A nanobody at an acidic site of a bacterial redox enzyme

A histidine, set in a loop beside a proline, is the most distinctive residue of this site on a bacterial protein of the iron-containing redox enzyme family. Nearby helices present several glutamates, interspersed with nonpolar side chains. The binder is a nanobody, numbered sequentially rather than by an antibody scheme. All structures and effects on binding described here are computed, not measured.

Target sequence: MTRIELQYKLVLSRKGENMALTEVFMTADELAKMTPEEFVDQIRHECMKPGRGMHNHPFVTGLEAGTITIPQLQLFTEQFYLHISKMLPWIGAIYVRCPHEEVRTALVKNLAEECTGYETQTDAHPELLLQFAQALGSDTDAIKASEQRPAGRRVTDYFEFMGLCREWYVPLSAIGIGLESFVPETFTRMVAAFKDNYGMSDEDVIFWTMHILADQDHGDEGIEMVENYAITGEARKAVFDGTVETSRLFHDLWMIYEQA

Starting nanobody: EVQLQESGGGLVQAGGSLRLSCAASGSDISTYIAGWYRQAPGKQREVVAVIYTDGSTNYVDSVKGRFTISRDNAKNTVYLQMNSLKPEDTAVYYCNVRKLFNRKDEEWGKGTLVTVSS

The two are predicted to dock like this:
């Protein structure tokens, strides 16, 4: 074993579960040969690797272990609120660009729920996250006035890039497959940890519990959109690359808690 | 309950043309996404062409420019016009209809064989 190989293995072993171990590259031709189910499974497989998405994220395992401090949880919540607030207009922009009525109907239902809580008879979803922040002892006016940290800004900038430079189904796949399809499992674990290790009530965690149900549907919808609309190798390449990169950037957003 | 019946398959020489039909009964499929799929012996079923409720279409790269999917809502029928056929187009062709976000409304036809000889 060379010195370079040994150093590489040592770097990988220091933070194995929360490090990006490899970049992934797949050609349009390779992706085109998959069934729709194989293609979506390949995307989800990549998003489950260390350093990507929310699946087994160090923040989640830290919550379960009780090692996340209140200041860390407060910073996480602040920066996640800023992310959510900046993402809602981009869902609207996707609606404008999508030519298909049945997809536009699903997008408007999603956006209306996120912005108003109408279907679920709750407050707007960003407001539910501020209620969680208030239960943590955060100053919610200070959160609204806070500045997005670089990891969060990179997610926002990437969605702006996809919204301007990619087909409408690319950012939708990034949200629906890359993120929302993992929410039911991940938020279920987080809610249990909030209650068991942080003494939070059902009312305190409504943001999380409400998304377990909503994002089960949204994740399934994202999968179906990809299966029906991204059928060429070129479309699949764009979806694959955009979704995997979003999952990596989102992982870094959730790592912000360490900066507290 | 929607039932689908494909027709129009057969034997054709390379470079030739065929038109497949998929007649639907039981319900109006004008609000369904419709598609043609194919399965060659020993391979998985693959998408060929899709027509959406707004009339827009999408094609797999290997058939783009050669195949045309269309529908006639008055006849409750979906078509696949196949031109410039190649031996690698040989497969059983299946019609599919589904409503987006409701897989329980998905239906498949029984298939029609297309054989393209060199």
């Amino acid at each position: 074993m060379t010195r370079i190989e040994l150093q590489y293995k040592l770097v990988l072993s220091r933070k194995g579960e929360n490090m990006a171990l490899t970049e992934v590259f797949m050609t349009a031709d390779e992706l085109a040969k998959m069934t729709p189910e194989e293609f979506v499974d390949q995307i989800r497989h990549e998003c489950m690797k260390p350093g990507r998405g929310m699946h087994n994220h160090p923040f989640v395992t830290g919550l379960e272990a009780g090692t996340i401090t209140i200041p860390q949880l407060q910073l996480f919540t602040e920066q996640f609120y800023l992310h959510i607030s900046k993402m809602l207009p981009w869902i609207g922009a996707i609606y404008v660009r999508c030519p298909h009525e049945e997809v536009r109907t699903a997008l408007v239902k999603n956006l209306a729920e996120e912005c108003t809580g109408y279907e679920t008879q709750t407050d707007a979803h960003p407001e539910l996250l501020l209620q969680f922040a208030q239960a943590l002892g955060s100053d919610t006016d200070a959160i609204k006035a806070s500045e997005q940290r670089p990891a969060g800004r990179r997610v926002t900038d990437y969605f702006e890039f996809m919204g301007l430079c990619r087909e409408w189904y690319v950012p939708l796949s990034a949200i629906g497959i890359g993120l929302e399809s993992f929410v039911p499992e991940t938020f279920t674990r987080m809610v249990a940890a909030f209650k068991d290790n942080y003494g939070m009530s059902d009312e305190d965690v409504i943001f999380w519990t409400m998304h377990i149900l909503a994002d089960q549907d949204h994740g399934d919808e994202g999968i179906e959109m990809v299966e029906n609309y991204a059928i060429t190798g070129e479309a699949r390449k764009a979806v694959f690359d955009g979704t995997v990169e979003t999952s990596r950037l989102f992982h870094d957003l959730w790592m912000i808690y360490e900066q507290a | 309950e929607v039932q689908l019946q494909e027709s129009g398959g057969g034997l054709v020489q390379a470079g030739g043309s065929l038109r497949l039909s998929c007649a639907a009964s039981g319900s109006d499929i004008s609000t369904y996404i419709a598609g043609w799929y194919r399965q060659a012996p020993g391979k998985q079923r693959e998408v060929v062409a899709v027509i959406y409720t707004d009339g827009s279409t999408n094609y797999v790269d290997s058939v783009k420019g050669r195949f045309t999917i269309s529908r006639d809502n008055a006849k409750n029928t979906v078509y696949l016009q196949m031109n410039s056929l190649k031996p690698e187009d040989t497969a059983v062709y299946y019609c599919n209809v589904r409503k987006l976000f409701n897989r329980k409304d998905e239906e498949w036809g029984k298939g029609t064989l297309v054989t393209v000889s060199s």

At the start, CDR2 of the nanobody lies along the target's His100 and Asn228 to Ile231, while CDR3 reaches the helical face around the target's Glu224. Each step makes replacements in the current lead, initially this starting design, and is judged against it.

The first step, Thr53His + Phe101His, is predicted to be strongly deleterious. In the lead, Thr53 of CDR2 hydrogen-bonds to the target's Glu102, and Phe101 of CDR3 rests on the target's Ala106, Glu221, Glu224 and Met225. Histidine is smaller and more polar than phenylalanine and may cover that patch poorly, but the variant has no reliable pose, and either replacement could be responsible.

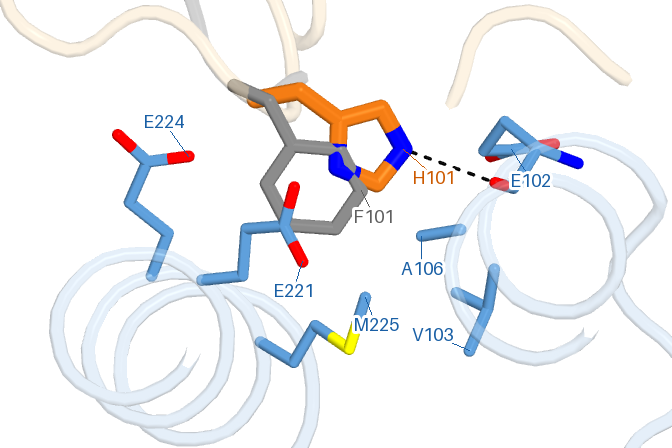
Phe101His beside target Ala106, Glu221, Glu224 and Met225, with the old side chain gray, the new one orange and target residues blue. Each close-up shows one of several predicted models, with close polar atoms joined by dashes; the description keeps to bonds found in a majority of the models.

Ile33Lys + Asp54Thr + Arg98Ala + Asn102Pro is predicted to weaken binding greatly. Of these nanobody residues, only Asp54 has a firm contact, a hydrogen bond to the target's His100; the others graze the site. No dependable pose emerges. Proline may distort CDR3, or lysine may sit badly in place of the nonpolar Ile33 of CDR1.

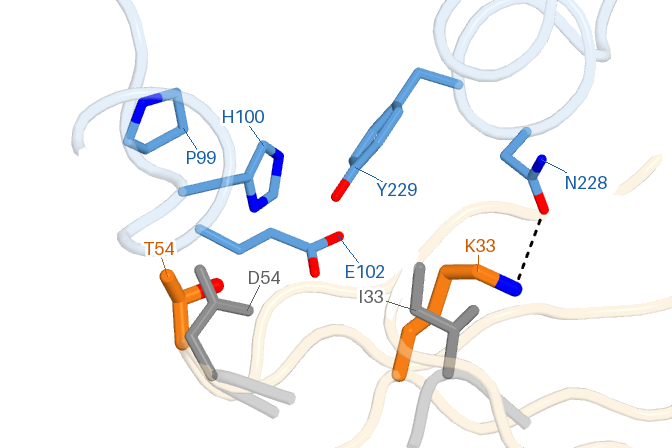
Ile33Lys and Asp54Thr near target His100, Glu102, Asn228 and Tyr229.

For Val50Thr + Thr53Pro + Ser56Thr + Phe101Tyr, the predicted effect is very harmful. The nanobody's Val50 and Ser56, both in CDR2, have only glancing contacts, while proline removes the hydroxyl that Thr53 offers the target's Glu102. Tyrosine adds a hydroxyl that the patch around the target's Met225 may not accommodate, though the variant's placement is too uncertain to tell.

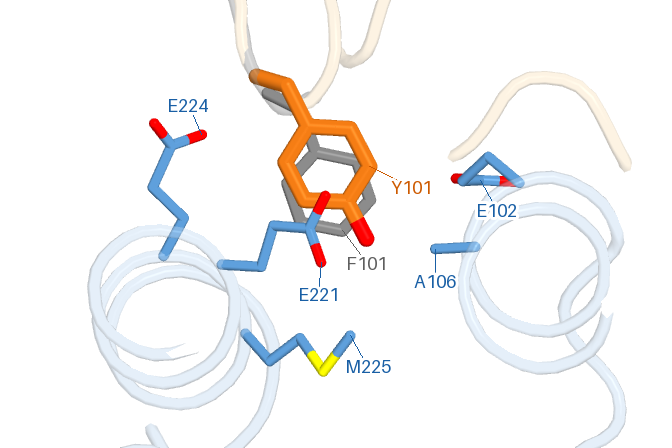
Phe101Tyr, laid onto the earlier design's pose, with target Ala106, Glu221, Glu224 and Met225.

Asn58Thr + Phe101Lys is predicted to be highly deleterious, and yields no trustworthy pose. The lead's Asn58, in CDR2, hydrogen-bonds to the backbone of the target's Tyr229 and touches Ile231; threonine may be too short to do both. Lysine might seem suited to the target's glutamates, but it lacks the flat nonpolar face of the nanobody's Phe101.

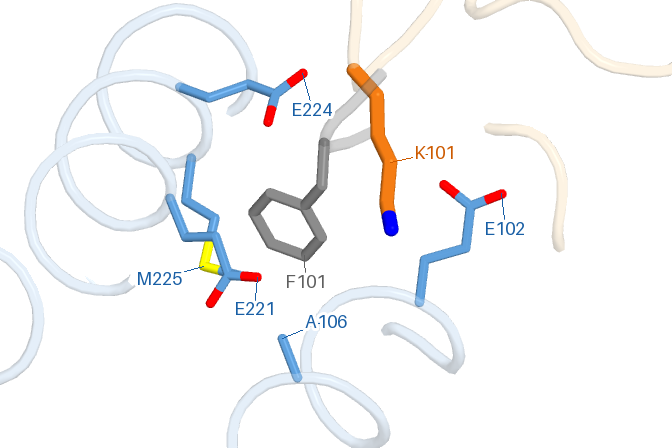
Phe101Lys among target Ala106, Glu221, Glu224 and Met225.

Val50Leu + Arg103Tyr is predicted to strengthen binding. Where valine only brushes the target's Asn228 and Ile231, the longer leucine packs against both, plausibly filling a gap. In CDR3, tyrosine gives up the arginine's salt bridges to the target's Glu224 and Glu227 and lies against Asp220 and Glu224. The nanobody's Gln44 and Phe101 each lose some packing. Both replacements enter the current lead.

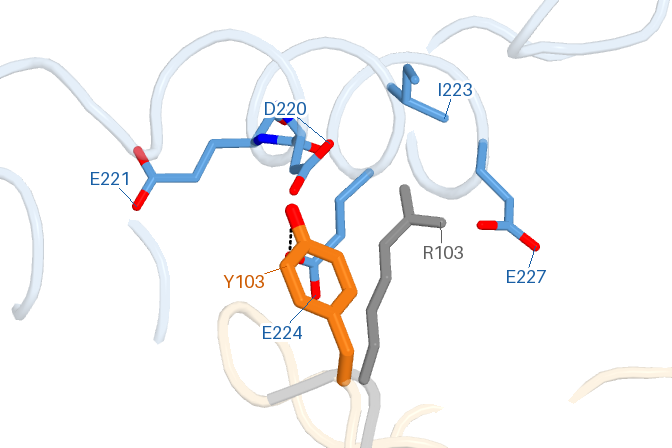
Arg103Tyr beside target Asp220, Glu224 and Glu227.

A large weakening is predicted for Tyr52Ile + Asp54Trp + Tyr59Ile + Leu100Phe. The lead's Tyr52, in CDR2, lies on the target's His100 and Tyr229 and hydrogen-bonds to the Asn228 backbone, a bond that an isoleucine side chain cannot make. Leu100 of CDR3 nestles among the target's Glu102, Val103, Glu224 and Tyr229, where a ring may be too bulky. The other replaced residues are peripheral, and the variant cannot be placed with confidence.

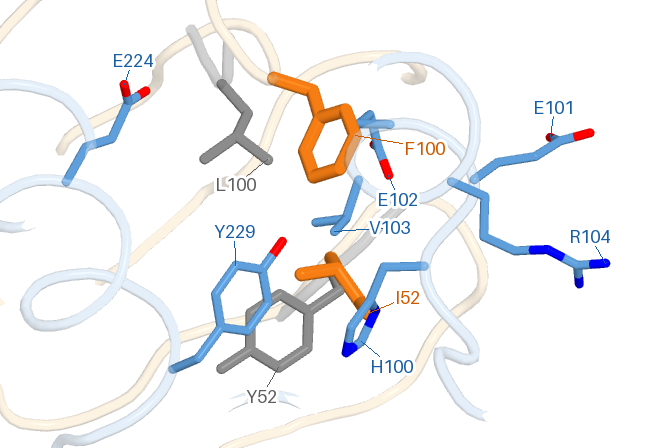
Leu100Phe and Tyr52Ile, laid onto the earlier design's pose, with target His100, Glu102, Val103 and Tyr229.

Asn58Val + Leu100Tyr is predicted to be harmful. Valine still touches the target's Ile231 but forfeits the hydrogen bond to the Tyr229 backbone. Tyrosine keeps only the target's Glu224 from the leucine's surroundings. Hydrogen bonds from the nanobody's Thr53 and Asp61 also disappear, suggesting a wider loosening.

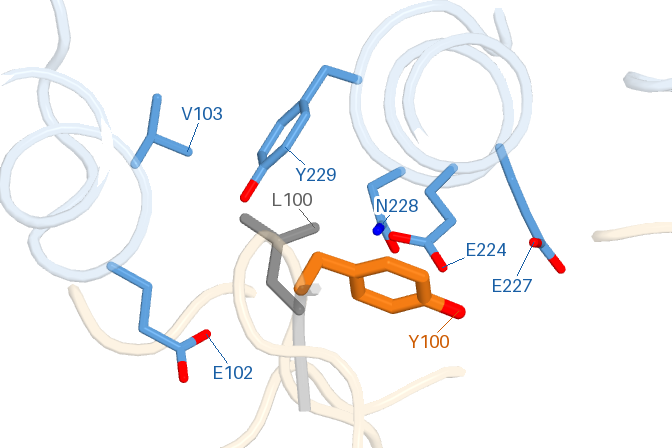
Leu100Tyr near target Glu102, Val103, Glu224 and Tyr229.

The pair Leu50Asn + Ser56Asp is predicted to weaken binding. Asparagine trades the leucine's packing for a hydrogen bond to the backbone of the target's Asn228, and aspartate settles against the target's His100. The nanobody's Gln44 and Asp54 regain contacts, but its Arg98 loses a salt bridge to the target's Glu227 and its Leu100 leaves the target's Val103 and Tyr229. The gains apparently fail to repay these losses.

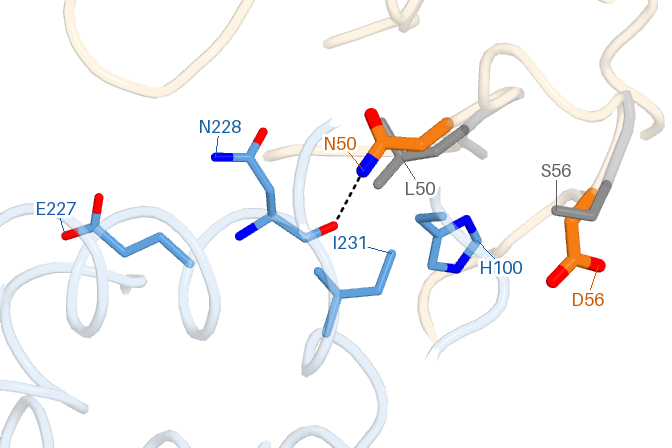
Leu50Asn and Ser56Asp with target His100, Asn228 and Ile231.

With Arg98Lys + Tyr103Arg, the predicted effect is beneficial. In CDR3, Lys98 keeps the salt bridge to the target's Glu227 and the hydrogen bond to Asn228. The restored Arg103 pairs with the target's Glu224 and Glu227, as suits an acidic helix, and the nanobody's Phe101 again packs against Glu224. Both replacements are carried forward. The result hints that leucine, more than tyrosine, supplied the earlier gain, although neither is tested alone.

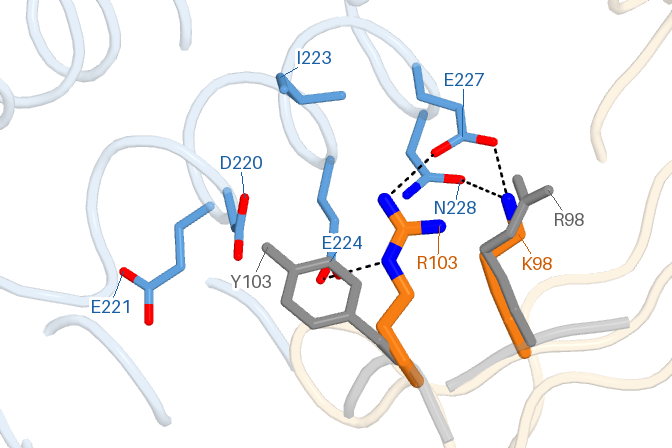
Tyr103Arg and Arg98Lys facing target Glu224, Glu227 and Asn228.

Tyr52Phe + Asp54Asn + Tyr59Asp + Arg103Tyr is predicted to be deleterious. Phenylalanine keeps the ring's packing but loses the hydrogen bond to the target's Asn228. Asn54 gains one to the backbone of the target's Pro99, and Asp59 stays marginal. Tyr103 exchanges the salt bridges for a hydrogen bond to the target's Lys109. The nanobody's Lys104 picks up the target's Glu224, but its Thr53 and Leu100 both lose hold of the target's Glu102, so the cost may be shared.

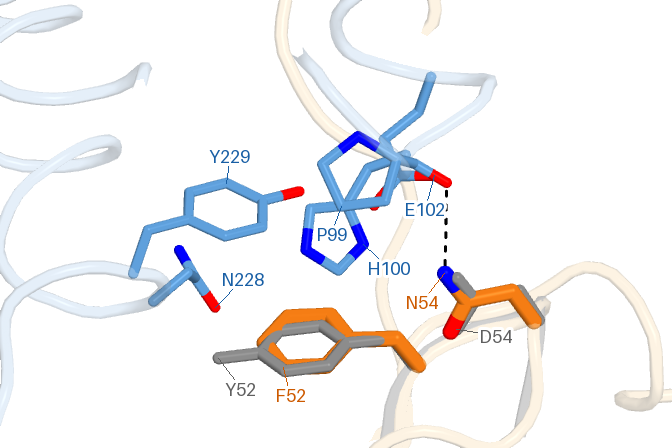
Tyr52Phe and Asp54Asn near target Pro99, His100, Asn228 and Tyr229.

Tyr52Trp + Asn58Ile + Phe101Glu + Arg103Asn is predicted to be severely harmful. Every replaced residue contacts the target in the lead, and the variant finds no convincing pose. Placing an acid beside the target's Glu221 and Glu224 while removing a neighbouring positive charge probably causes repulsion, and tryptophan may crowd CDR2.

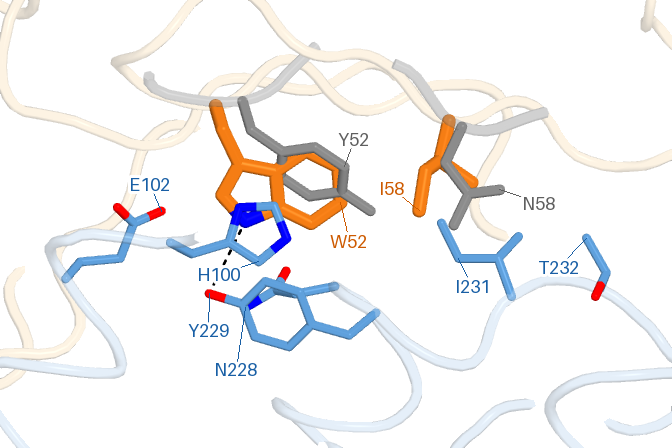
Tyr52Trp and Asn58Ile beside target His100, Asn228, Tyr229 and Ile231.

Thr53Pro + Lys104Gly is predicted to be neutral. Proline packs against the target's Glu102 in place of the threonine's hydrogen bond, and position 104 of CDR3 has no lasting contact either way. The nanobody's Ile33 gains packing on the target's Asn228, and its Asn58 recovers the bond to Tyr229 that the lead lacks. The threonine hydroxyl thus seems dispensable, but the current lead stays unchanged.

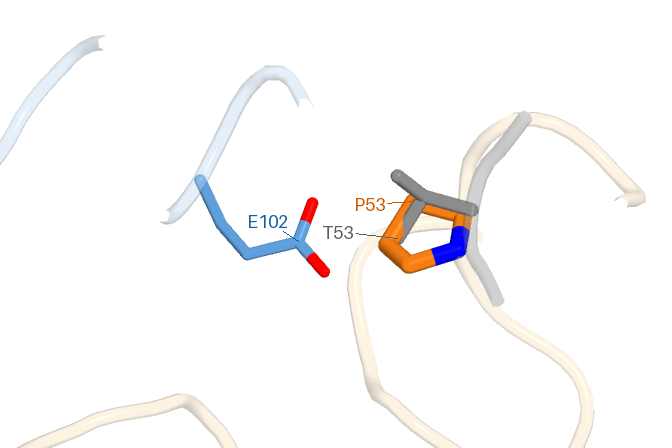
Thr53Pro against target Glu102.

The combination Thr53Pro + Asp54Asn + Gly55Ser + Glu106Asn is predicted to be helpful. Proline brings the same contacts as before, so the gain probably lies elsewhere. Where aspartate hardly reaches the target's loop, Asn54 hydrogen-bonds to both His100 and the Pro99 backbone; its amide can donate a hydrogen, as a carboxylate cannot. Replacing Glu106 of CDR3 removes a negative charge near the target's Glu227, while Ser55 makes no stable contact. The nanobody's Arg103 lets go of the target's Glu224. All four replacements join the current lead.

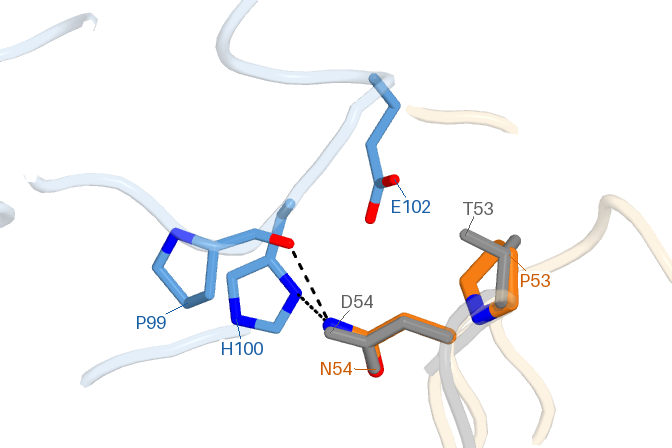
Asp54Asn and Thr53Pro with target Pro99, His100 and Glu102.

Ile33Met + Asn54Asp + Ser56Asp + Leu100Tyr is predicted to weaken binding sharply. Asp54 loses the asparagine's hydrogen bonds, and Asp56 only skims the target's His100, so both add negative charge without a firm partner. Met33 and, this time, Tyr100 keep their predecessors' contacts. However, the nanobody's Phe101 loses its packing and backbone hydrogen bond to the target's Glu224, perhaps displaced by the bulkier neighbour, even as Arg103 regains a salt bridge there.

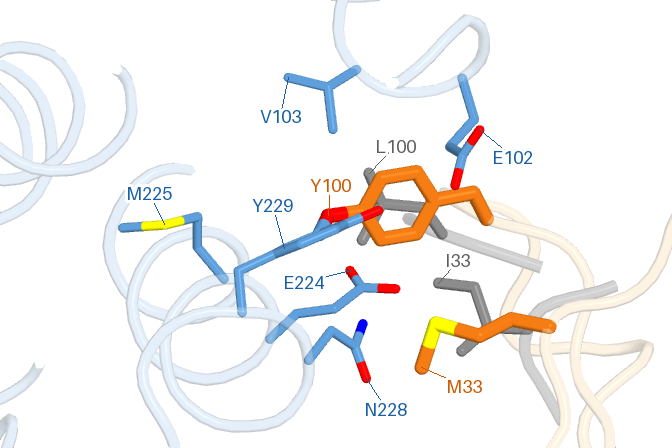
Leu100Tyr and Ile33Met near target Glu102, Val103, Asn228 and Tyr229.

The best design overall carries Val50Leu + Thr53Pro + Asp54Asn + Gly55Ser + Arg98Lys + Glu106Asn. Its interface is modelled with confidence, and its predicted binding is far better than that of the start.

Final nanobody: EVQLQESGGGLVQAGGSLRLSCAASGSDISTYIAGWYRQAPGKQREVVALIYPNSSTNYVDSVKGRFTISRDNAKNTVYLQMNSLKPEDTAVYYCNVKKLFNRKDNEWGKGTLVTVSS

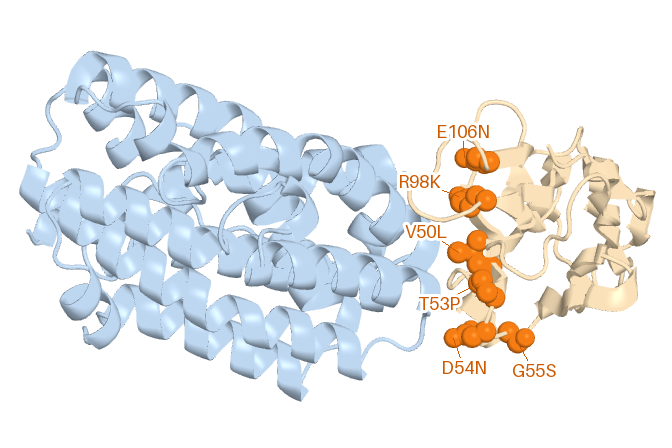
The whole final complex, with the target pale blue, the nanobody pale orange and side chains that differ from the start as orange spheres.

The predictions favor a binder that covers this target's nonpolar patches with closely fitting side chains. In CDR3, that means phenylalanine at 101, against the target's Ala106 and Met225, and leucine at 100, against Val103 and Tyr229. In CDR2, it means leucine at 50, which joins framework Val47 and Val60 on the target's Ile231. Around these, the favored polar groups are tyrosine at 52 and asparagines at 54 and 58, which reach the target's backbone, and lysine at 98, facing its Glu227. Position 53 accepts threonine or proline, and the preference at 103 is less clear, though arginine is retained.

The predictions discourage polar substitutes for the nanobody's Phe101 or Leu50, aromatic rings in place of its Leu100, loss of its Tyr52 hydroxyl, and added acids facing the site. Because every replacement is tested in company, these preferences are inferences from combinations.